# Mutations in a nanobody designed against YrrB

The target is the bacterial TPR repeat-containing protein YrrB.

Target sequence: MEGAQAGDAFTEMLQKGSHAVQQRRLDVAVPLLEQAVQLRPDSFEARFWLGAAYALLERWDDAAQQLERARDLNPHAPTVWFNLGVVYWRLQRVGEAVDCFEATLQLDPNHQGAKRALATIVQSRVDTELTPL

Starting nanobody, numbered sequentially along the chain: QLQLVESGGGLVQPGGSLRLSCEASGFTISNSSIYWYRQAPGKQRELVAFITSGGSTSYADSVKGRFTISRDNAKNTVYLQMNSLRPEDTAIYYCAKLVNSRDSLDVYWGKGTPVTVSS

Predicted structure:
């Protein structure tokens, strides 16, 4: 009963928290997901959704911290690499963002967001150079 | 030293085909993403296509269906097969590699290979 009650509390916080992120109710989502992470610090899902919530709040450093942990817990999820790439890009850590988008494409070769992000980053480097005729 | 050398450019009639090569030295192409750019007279360089280390490819809308990027790891070379060439494809074509770290992102360019599409 004790383990089932703790598991039920975690599952409820995670489900309600992730649902609130999807509805952009971040004032509801963040406290629930922070509690879920406290109950299970090694939950990929809790870390991922908390990181996504922080990113939507433009709390980029907090988002990076959670998404880095989520990536370490499950390095095979393309979505964690993509979201971490976006966060690094917003932090002006462009080299690390490129690595994340390439990791995204290695896991999901058809990921259109990662393709567009890489194309944008590379083109911006070209736009800053002198162009001979 | 990291080097990229393009070859295979030339003069071709509209509707024709060329295959460009980008031979790498100083690094292993199978571990790198390689980008093809072009620069038409009087214009800025633009991204044409790229291939990631994992083999994922991407193309500019203007070349989709006509150009194909591929990699030959044994020759440490990336290819750009260009079919159904049009006068607007006339440009100097460059391959490039990103060299990135936490604090910097540099682009290493090849010398370029000219392609002219005209009758």
């Amino acid at each position: 009963m004790e383990g089932a009650q703790a598991g039920d509390a975690f599952t409820e916080m995670l489900q309600k928290g992730s649902h609130a992120v999807q509805q952009r109710r971040l004032d509801v989502a963040v406290p629930l997901l922070e509690q879920a992470v406290q109950l299970r610090p090694d939950s990929f899902e809790a870390r991922f959704w908390l990181g996504a919530a922080y990113a939507l709040l433009e709390r980029w450093d907090d988002a990076a911290q959670q998404l880095e942990r989520a990536r370490d817990l499950n390095p095979h999820a393309p979505t964690v690499w993509f979201n971490l790439g976006v966060v690094y890009w917003r932090l002006q850590r462009v080299g690390e963002a490129v690595d994340c988008f390439e990791a995204t494409l290695q896991l999901d070769p058809n990921h259109q967001g990662a393709k567009r992000a890489l194309a944008t980053i590379v083109q911006s480097r070209v736009d800053t150079e002198l162009t001979p005729l | 030293q990291l080097q990229l050398v393009e070859s295979g450019g030339g003069l071709v009639q509209p509707g024709g085909s060329l295959r460009l090569s980008c031979e790498a030295s100083g690094f292993t192409i199978s571990n790198s993403s390689i980008y093809w750019y072009r620069q038409a007279p009087g214009k800025q360089r633009e991204l044409v296509a790229f291939i990631t280390s994992g083999g994922s490819t991407s193309y500019a809308d203007s070349v989709k269906g006509r150009f194909t990027i591929s990699r030959d790891n044994a020759k440490n070379t990336v290819y750009l097969q260009m079919n159904s060439l049009r006068p607007e494809d006339t440009a100097i074509y460059y391959c490039a590699k990103l060299v990135n770290s936490r604090d910097s992102l540099d682009v290493y360019w090849g010398k370029g290979t000219p392609v002219t599409v005209s009758s």

All structures and outcomes described here are computed predictions, and none has been measured.

## Round 1: Y35T

With Y35T, predicted affinity is sharply down from that of the starting design. Tyr35, in the binder's CDR1, rests against Val122 on a target helix. With threonine in its place, the nanobody can no longer be positioned reliably on the target. Threonine is short and branched, and probably cannot cover the hydrophobic surface that the ring covers. The starting design remains the incumbent, the best design so far.

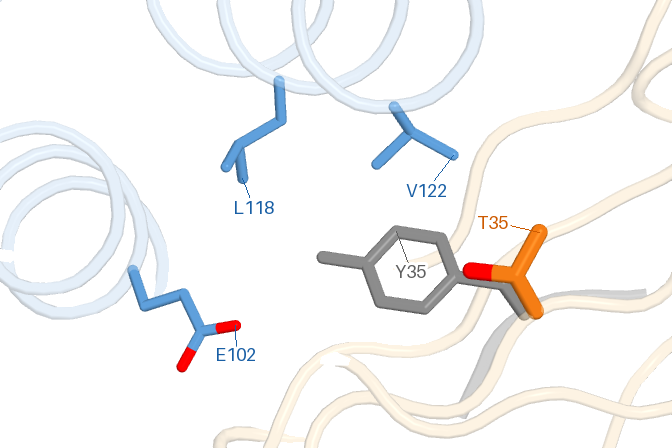
Y35T is shown with target Glu102, Leu118 and Val122, with the old side chain in gray, the new one in orange and target residues in blue. Here and below, any dashes link polar atoms that lie close in one sampled model; the text counts only contacts that most of the models share.

## Round 2: R102D

Under R102D, predicted binding to the target is severely impaired. The binder's Arg102 lies in CDR3 and has no lasting contact with the target, yet the aspartate variant has no dependable binding mode. The contacts do not explain this, although reversing a charge could alter the loop's shape or its long-range attraction to the target. The mutation is discarded.

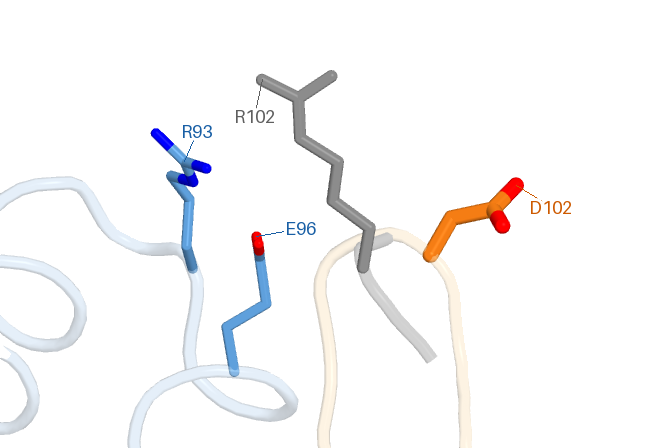
R102D is overlaid on the earlier design's pose, with target Arg93 and Glu96.

## Round 3: R102V

The model suggests that R102V leaves affinity far lower than the incumbent's. Again, an arginine with no regular partner is replaced and the nanobody's placement becomes uncertain. Because valine is neutral, an added negative charge cannot account for both results. The shared feature is the loss of arginine, whose positive charge or influence on CDR3 may matter indirectly. Arg102 stays.

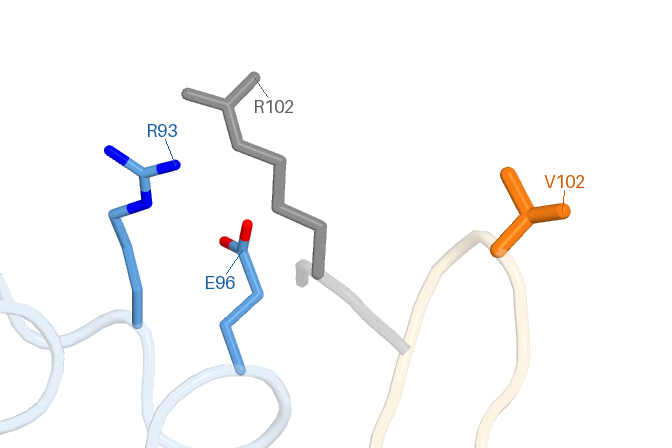
R102V is overlaid on the earlier design's pose, with target Arg93 and Glu96.

## Round 4: S33R

Taken alone, the S33R variant is predicted to bind less tightly than the incumbent. Ser33 in CDR1 forms a hydrogen bond to target Glu102, whereas the arginine variant yields no reliable complex. Arginine opposite glutamate looks attractive on charge alone, but a salt bridge also needs suitable geometry. A side chain this long may not fit where serine already reaches its partner, and Ser33 is retained.

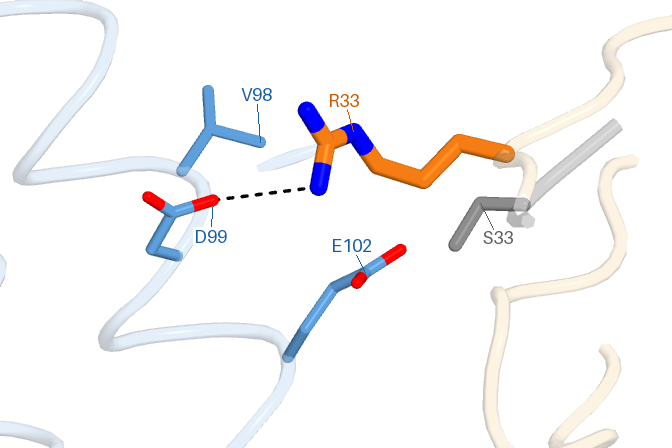
S33R is shown with target Val98, Asp99 and Glu102.

## Round 5: T57D

With T57D, predicted affinity is up. Residue 57 in CDR2 hydrogen-bonds through its backbone to target Lys115 both before and after the mutation, so no new contact accounts for the gain. One plausible reason is that the negative aspartate attracts the positive lysine at a distance. The T57D variant becomes the incumbent.

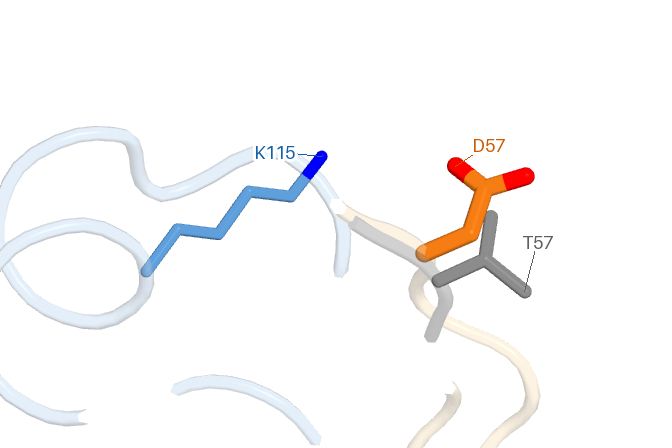
T57D is shown with target Lys115.

## Round 6: D106Y

Under D106Y, modelled binding is improved. The binder's Asp106, in CDR3, has no consistent target partner, while tyrosine grazes target Arg125 and Glu129.

Other contacts shift as well. The binder gains hydrogen bonds from the Ser33 backbone to target Glu102 and from Tyr37 to target Gln123, and loses the bond from the Arg45 backbone to Gln123. Its Thr52 also replaces Ser58 in packing against target Lys115. Since the tyrosine itself makes so little contact, the benefit may come from this reseating, or from removing a negative charge near Glu129. D106Y is carried forward with T57D.

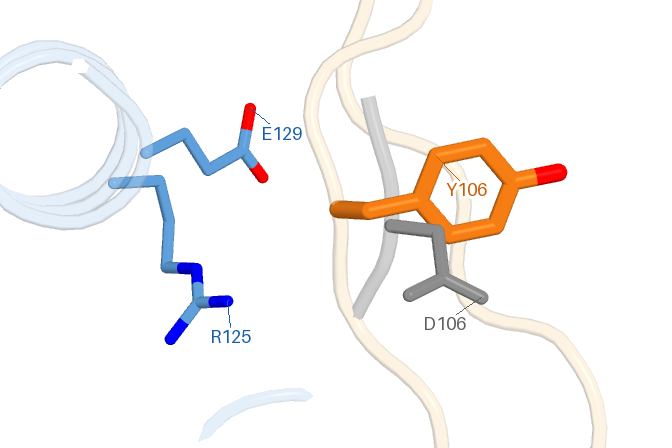
D106Y is shown with target Arg125 and Glu129.

## Round 7: G54W

The model suggests that G54W leaves affinity lower than before. Gly54 in CDR2 only brushes target Leu105 and Pro109. Tryptophan finds a contact with target Gln106, but the binder's Thr52 comes away from target Leu105 and Lys115, and its Ser33 loses the backbone bond to target Glu102. The bulky ring appears to gain its own contact by displacing its neighbors. Gly54 is kept.

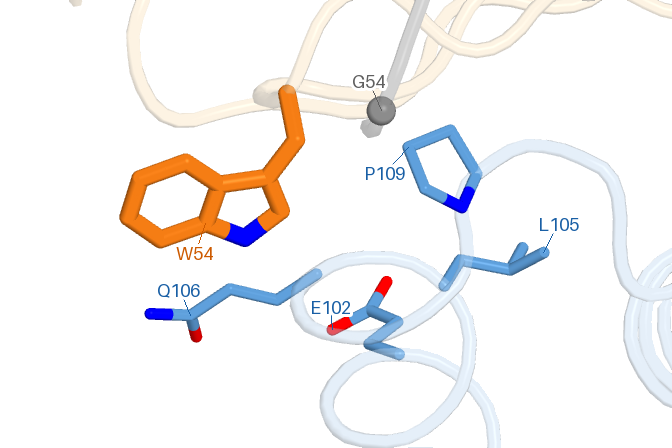
G54W is shown with target Glu102, Leu105, Gln106 and Pro109.

## Round 8: D57E

The D57E variant is expected to bind about as tightly as the incumbent. Glutamate preserves both the negative charge and the backbone hydrogen bond to target Lys115. Elsewhere, binder Leu98 gains packing against target Arg125, while binder Tyr37 loses contact with target Val122 and binder Ser56 loses its bond to target Asn110. The tie is consistent with charge mattering more than length at position 57. The incumbent keeps aspartate.

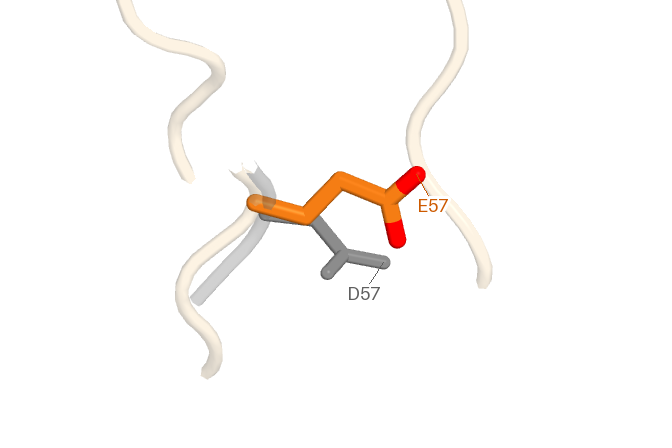
D57E is shown with no target residue near enough to draw.

## Round 9: Y35Q

With Y35Q, computed affinity is far down. Glutamine still lies against target Val122, as tyrosine does, so merely reaching that residue is not enough. A flexible, polar amide offers less nonpolar surface than a flat ring. Together with Y35T, this suggests that the CDR1 site depends on tyrosine's bulk or aromatic character, and Tyr35 stays.

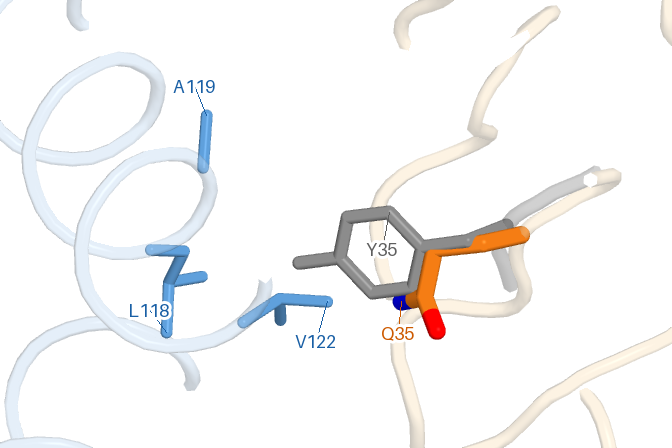
Y35Q is shown with target Leu118, Ala119 and Val122.

## Round 10: F50E

Under F50E, predicted binding is essentially preserved. In the incumbent, Phe50 of CDR2 sits against target Lys115 and Ala119, which glutamate only skims. The binder also loses the packing of Ser53 against target Gln106 and the backbone bond from Asp57 to Lys115. These losses alone would suggest a penalty, so attraction between the new carboxylate and the lysine may be compensating. The incumbent is unchanged.

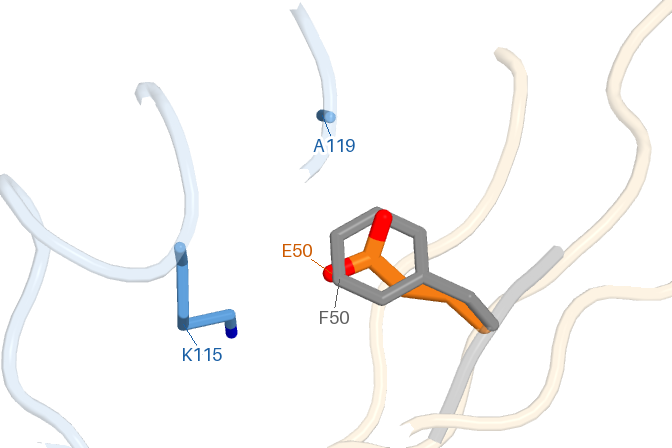
F50E is shown with target Lys115 and Ala119.

## Round 11: S56Q

The model suggests that S56Q leaves affinity about where it was. Ser56 in CDR2 lies against target Pro109 and hydrogen-bonds to Asn110 and Lys115. Glutamine instead bonds to the target's Pro109 backbone and to Gln112, and packs against Lys115. One set of polar contacts seems to be exchanged for another of similar worth, and the mutation is not adopted.

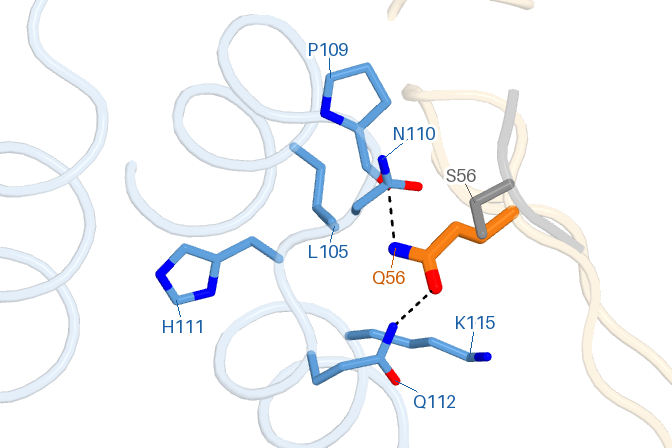
S56Q is shown with target residues including Pro109, Asn110, Gln112 and Lys115.

## Round 12: S56G

Taken alone, S56G is predicted to make binding much tighter than the incumbent's. Glycine gives up serine's hydrogen bonds and makes only glancing contact with target Pro109 and Asn110, but its CDR2 neighbors gain hydrogen bonds. Thr52 bonds to the backbone of target Pro109, Gly54 pairs backbone to backbone with target Leu105, and the Asp57 backbone bonds to target Asn110.

Glycine takes little room and allows backbone angles that are unfavorable for serine or glutamine, which probably lets the loop settle closer to the target. S56G joins T57D and D106Y in the incumbent.

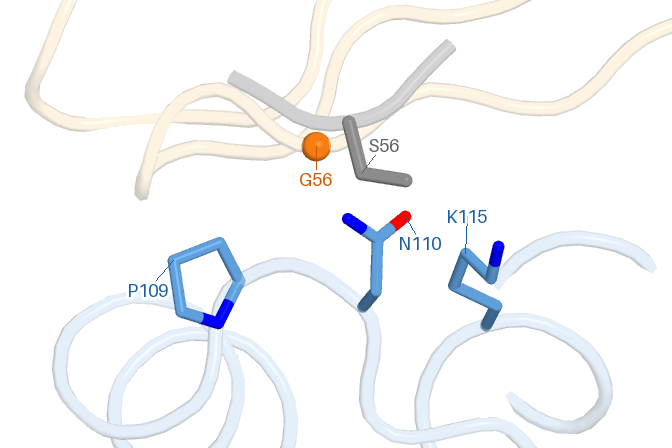
S56G is shown with target Pro109, Asn110 and Lys115.

## Round 13: D57Y

With D57Y, predicted affinity is down. Tyrosine keeps this position's backbone bonds to target Asn110 and Lys115, although in CDR3 the binder's Leu105 loses its backbone bond to target Arg125. Aspartate now outperforms both threonine and tyrosine and ties with glutamate, which supports the inference that negative charge helps here. Asp57 is retained.

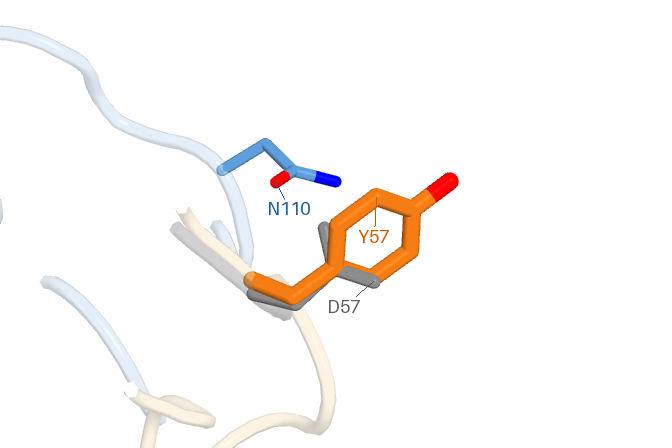
D57Y is shown with target Asn110.

## Round 14: V107L

Under V107L, modelled binding is impaired. Val107 in CDR3 packs against target Arg125 and Glu129, and its backbone bonds to Glu129. Leucine keeps that bond and spreads across target Val122, Arg125 and Val126. However, binder Arg45 loses contact with target Leu130, and the backbones of Gly54 and Asp57 lose their bonds to target Leu105 and Asn110. The longer side chain may tilt the nanobody enough to loosen CDR2. Val107 stays.

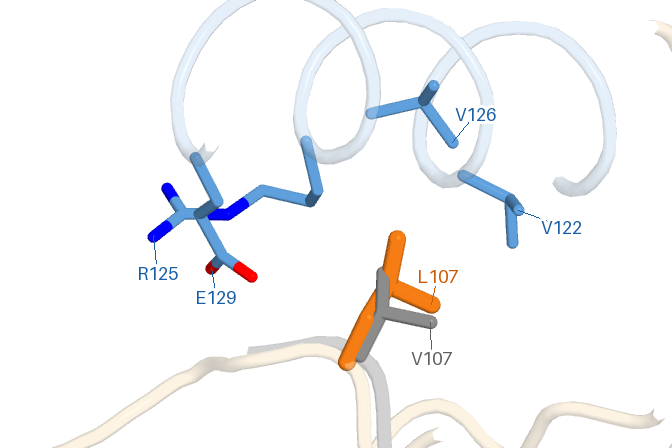
V107L is shown with target Val122, Arg125, Val126 and Glu129.

## Round 15: G55M

The model suggests that G55M leaves affinity far lower than before. Like glycine, methionine at this CDR2 position scarcely meets target Pro109. Meanwhile, the hydrogen bonds that arrive with S56G, from binder Thr52, Gly54 and Asp57, all disappear. The close-fitting loop conformation probably needs glycine at position 55 too, and the incumbent stands.

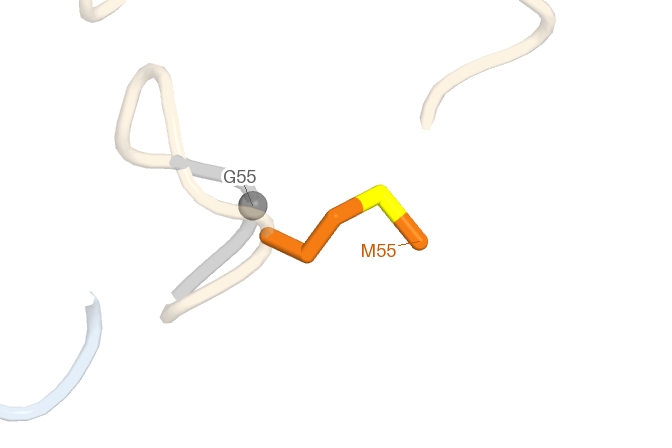
G55M is shown with no target residue near enough to draw.

## The design with S56G, T57D and D106Y

The best design overall carries S56G, T57D and D106Y. It is predicted to bind far better than the starting nanobody, and its interface is modelled with confidence.

Final sequence: QLQLVESGGGLVQPGGSLRLSCEASGFTISNSSIYWYRQAPGKQRELVAFITSGGGDSYADSVKGRFTISRDNAKNTVYLQMNSLRPEDTAIYYCAKLVNSRDSLYVYWGKGTPVTVSS

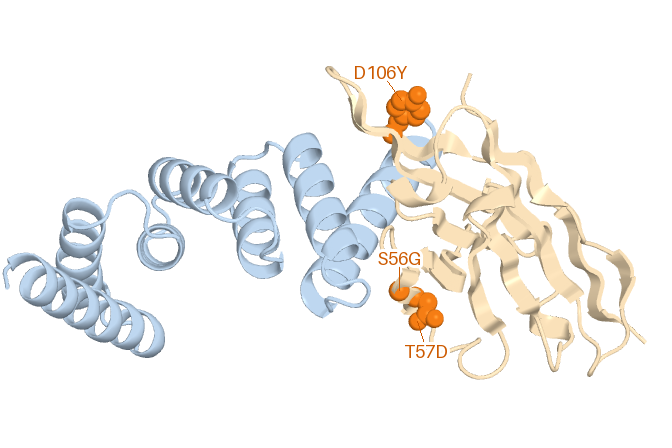
The whole final complex is shown with the target in pale blue, the binder in pale orange and the side chains that differ from the start as orange spheres.

## What YrrB wants from a binder

The predictions favor aromatic and aliphatic side chains over the target's helical valines. Binder Tyr35 and Leu98 cover target Val122, and framework residues Tyr37 and Trp109 cover target Val126. Binder Leu105 and Val107 lie against target Arg125, with valine preferred to leucine at 107 and tyrosine preferred to aspartate at 106.

Short polar side chains meet the target's acidic residues: binder Ser33 and Ser53 bond to target Glu102, and binder Asn100 to target Asp99. Where a position is never varied, its role rests on the modelled structure alone.

In CDR2, the predictions favor glycines at 54, 55 and 56, which appear to let the loop hydrogen-bond closely to target Leu105, Pro109 and Asn110. They also favor an acidic residue at 57, while position 50 accepts either phenylalanine or glutamate.

They disfavor replacing Tyr35 with a smaller polar residue, placing bulky side chains at 33, 54 or 55, and removing the binder's Arg102 despite its lack of a steady contact. On this target, a mutation's effect on the surrounding contacts often seems to count for more than the contacts it makes itself.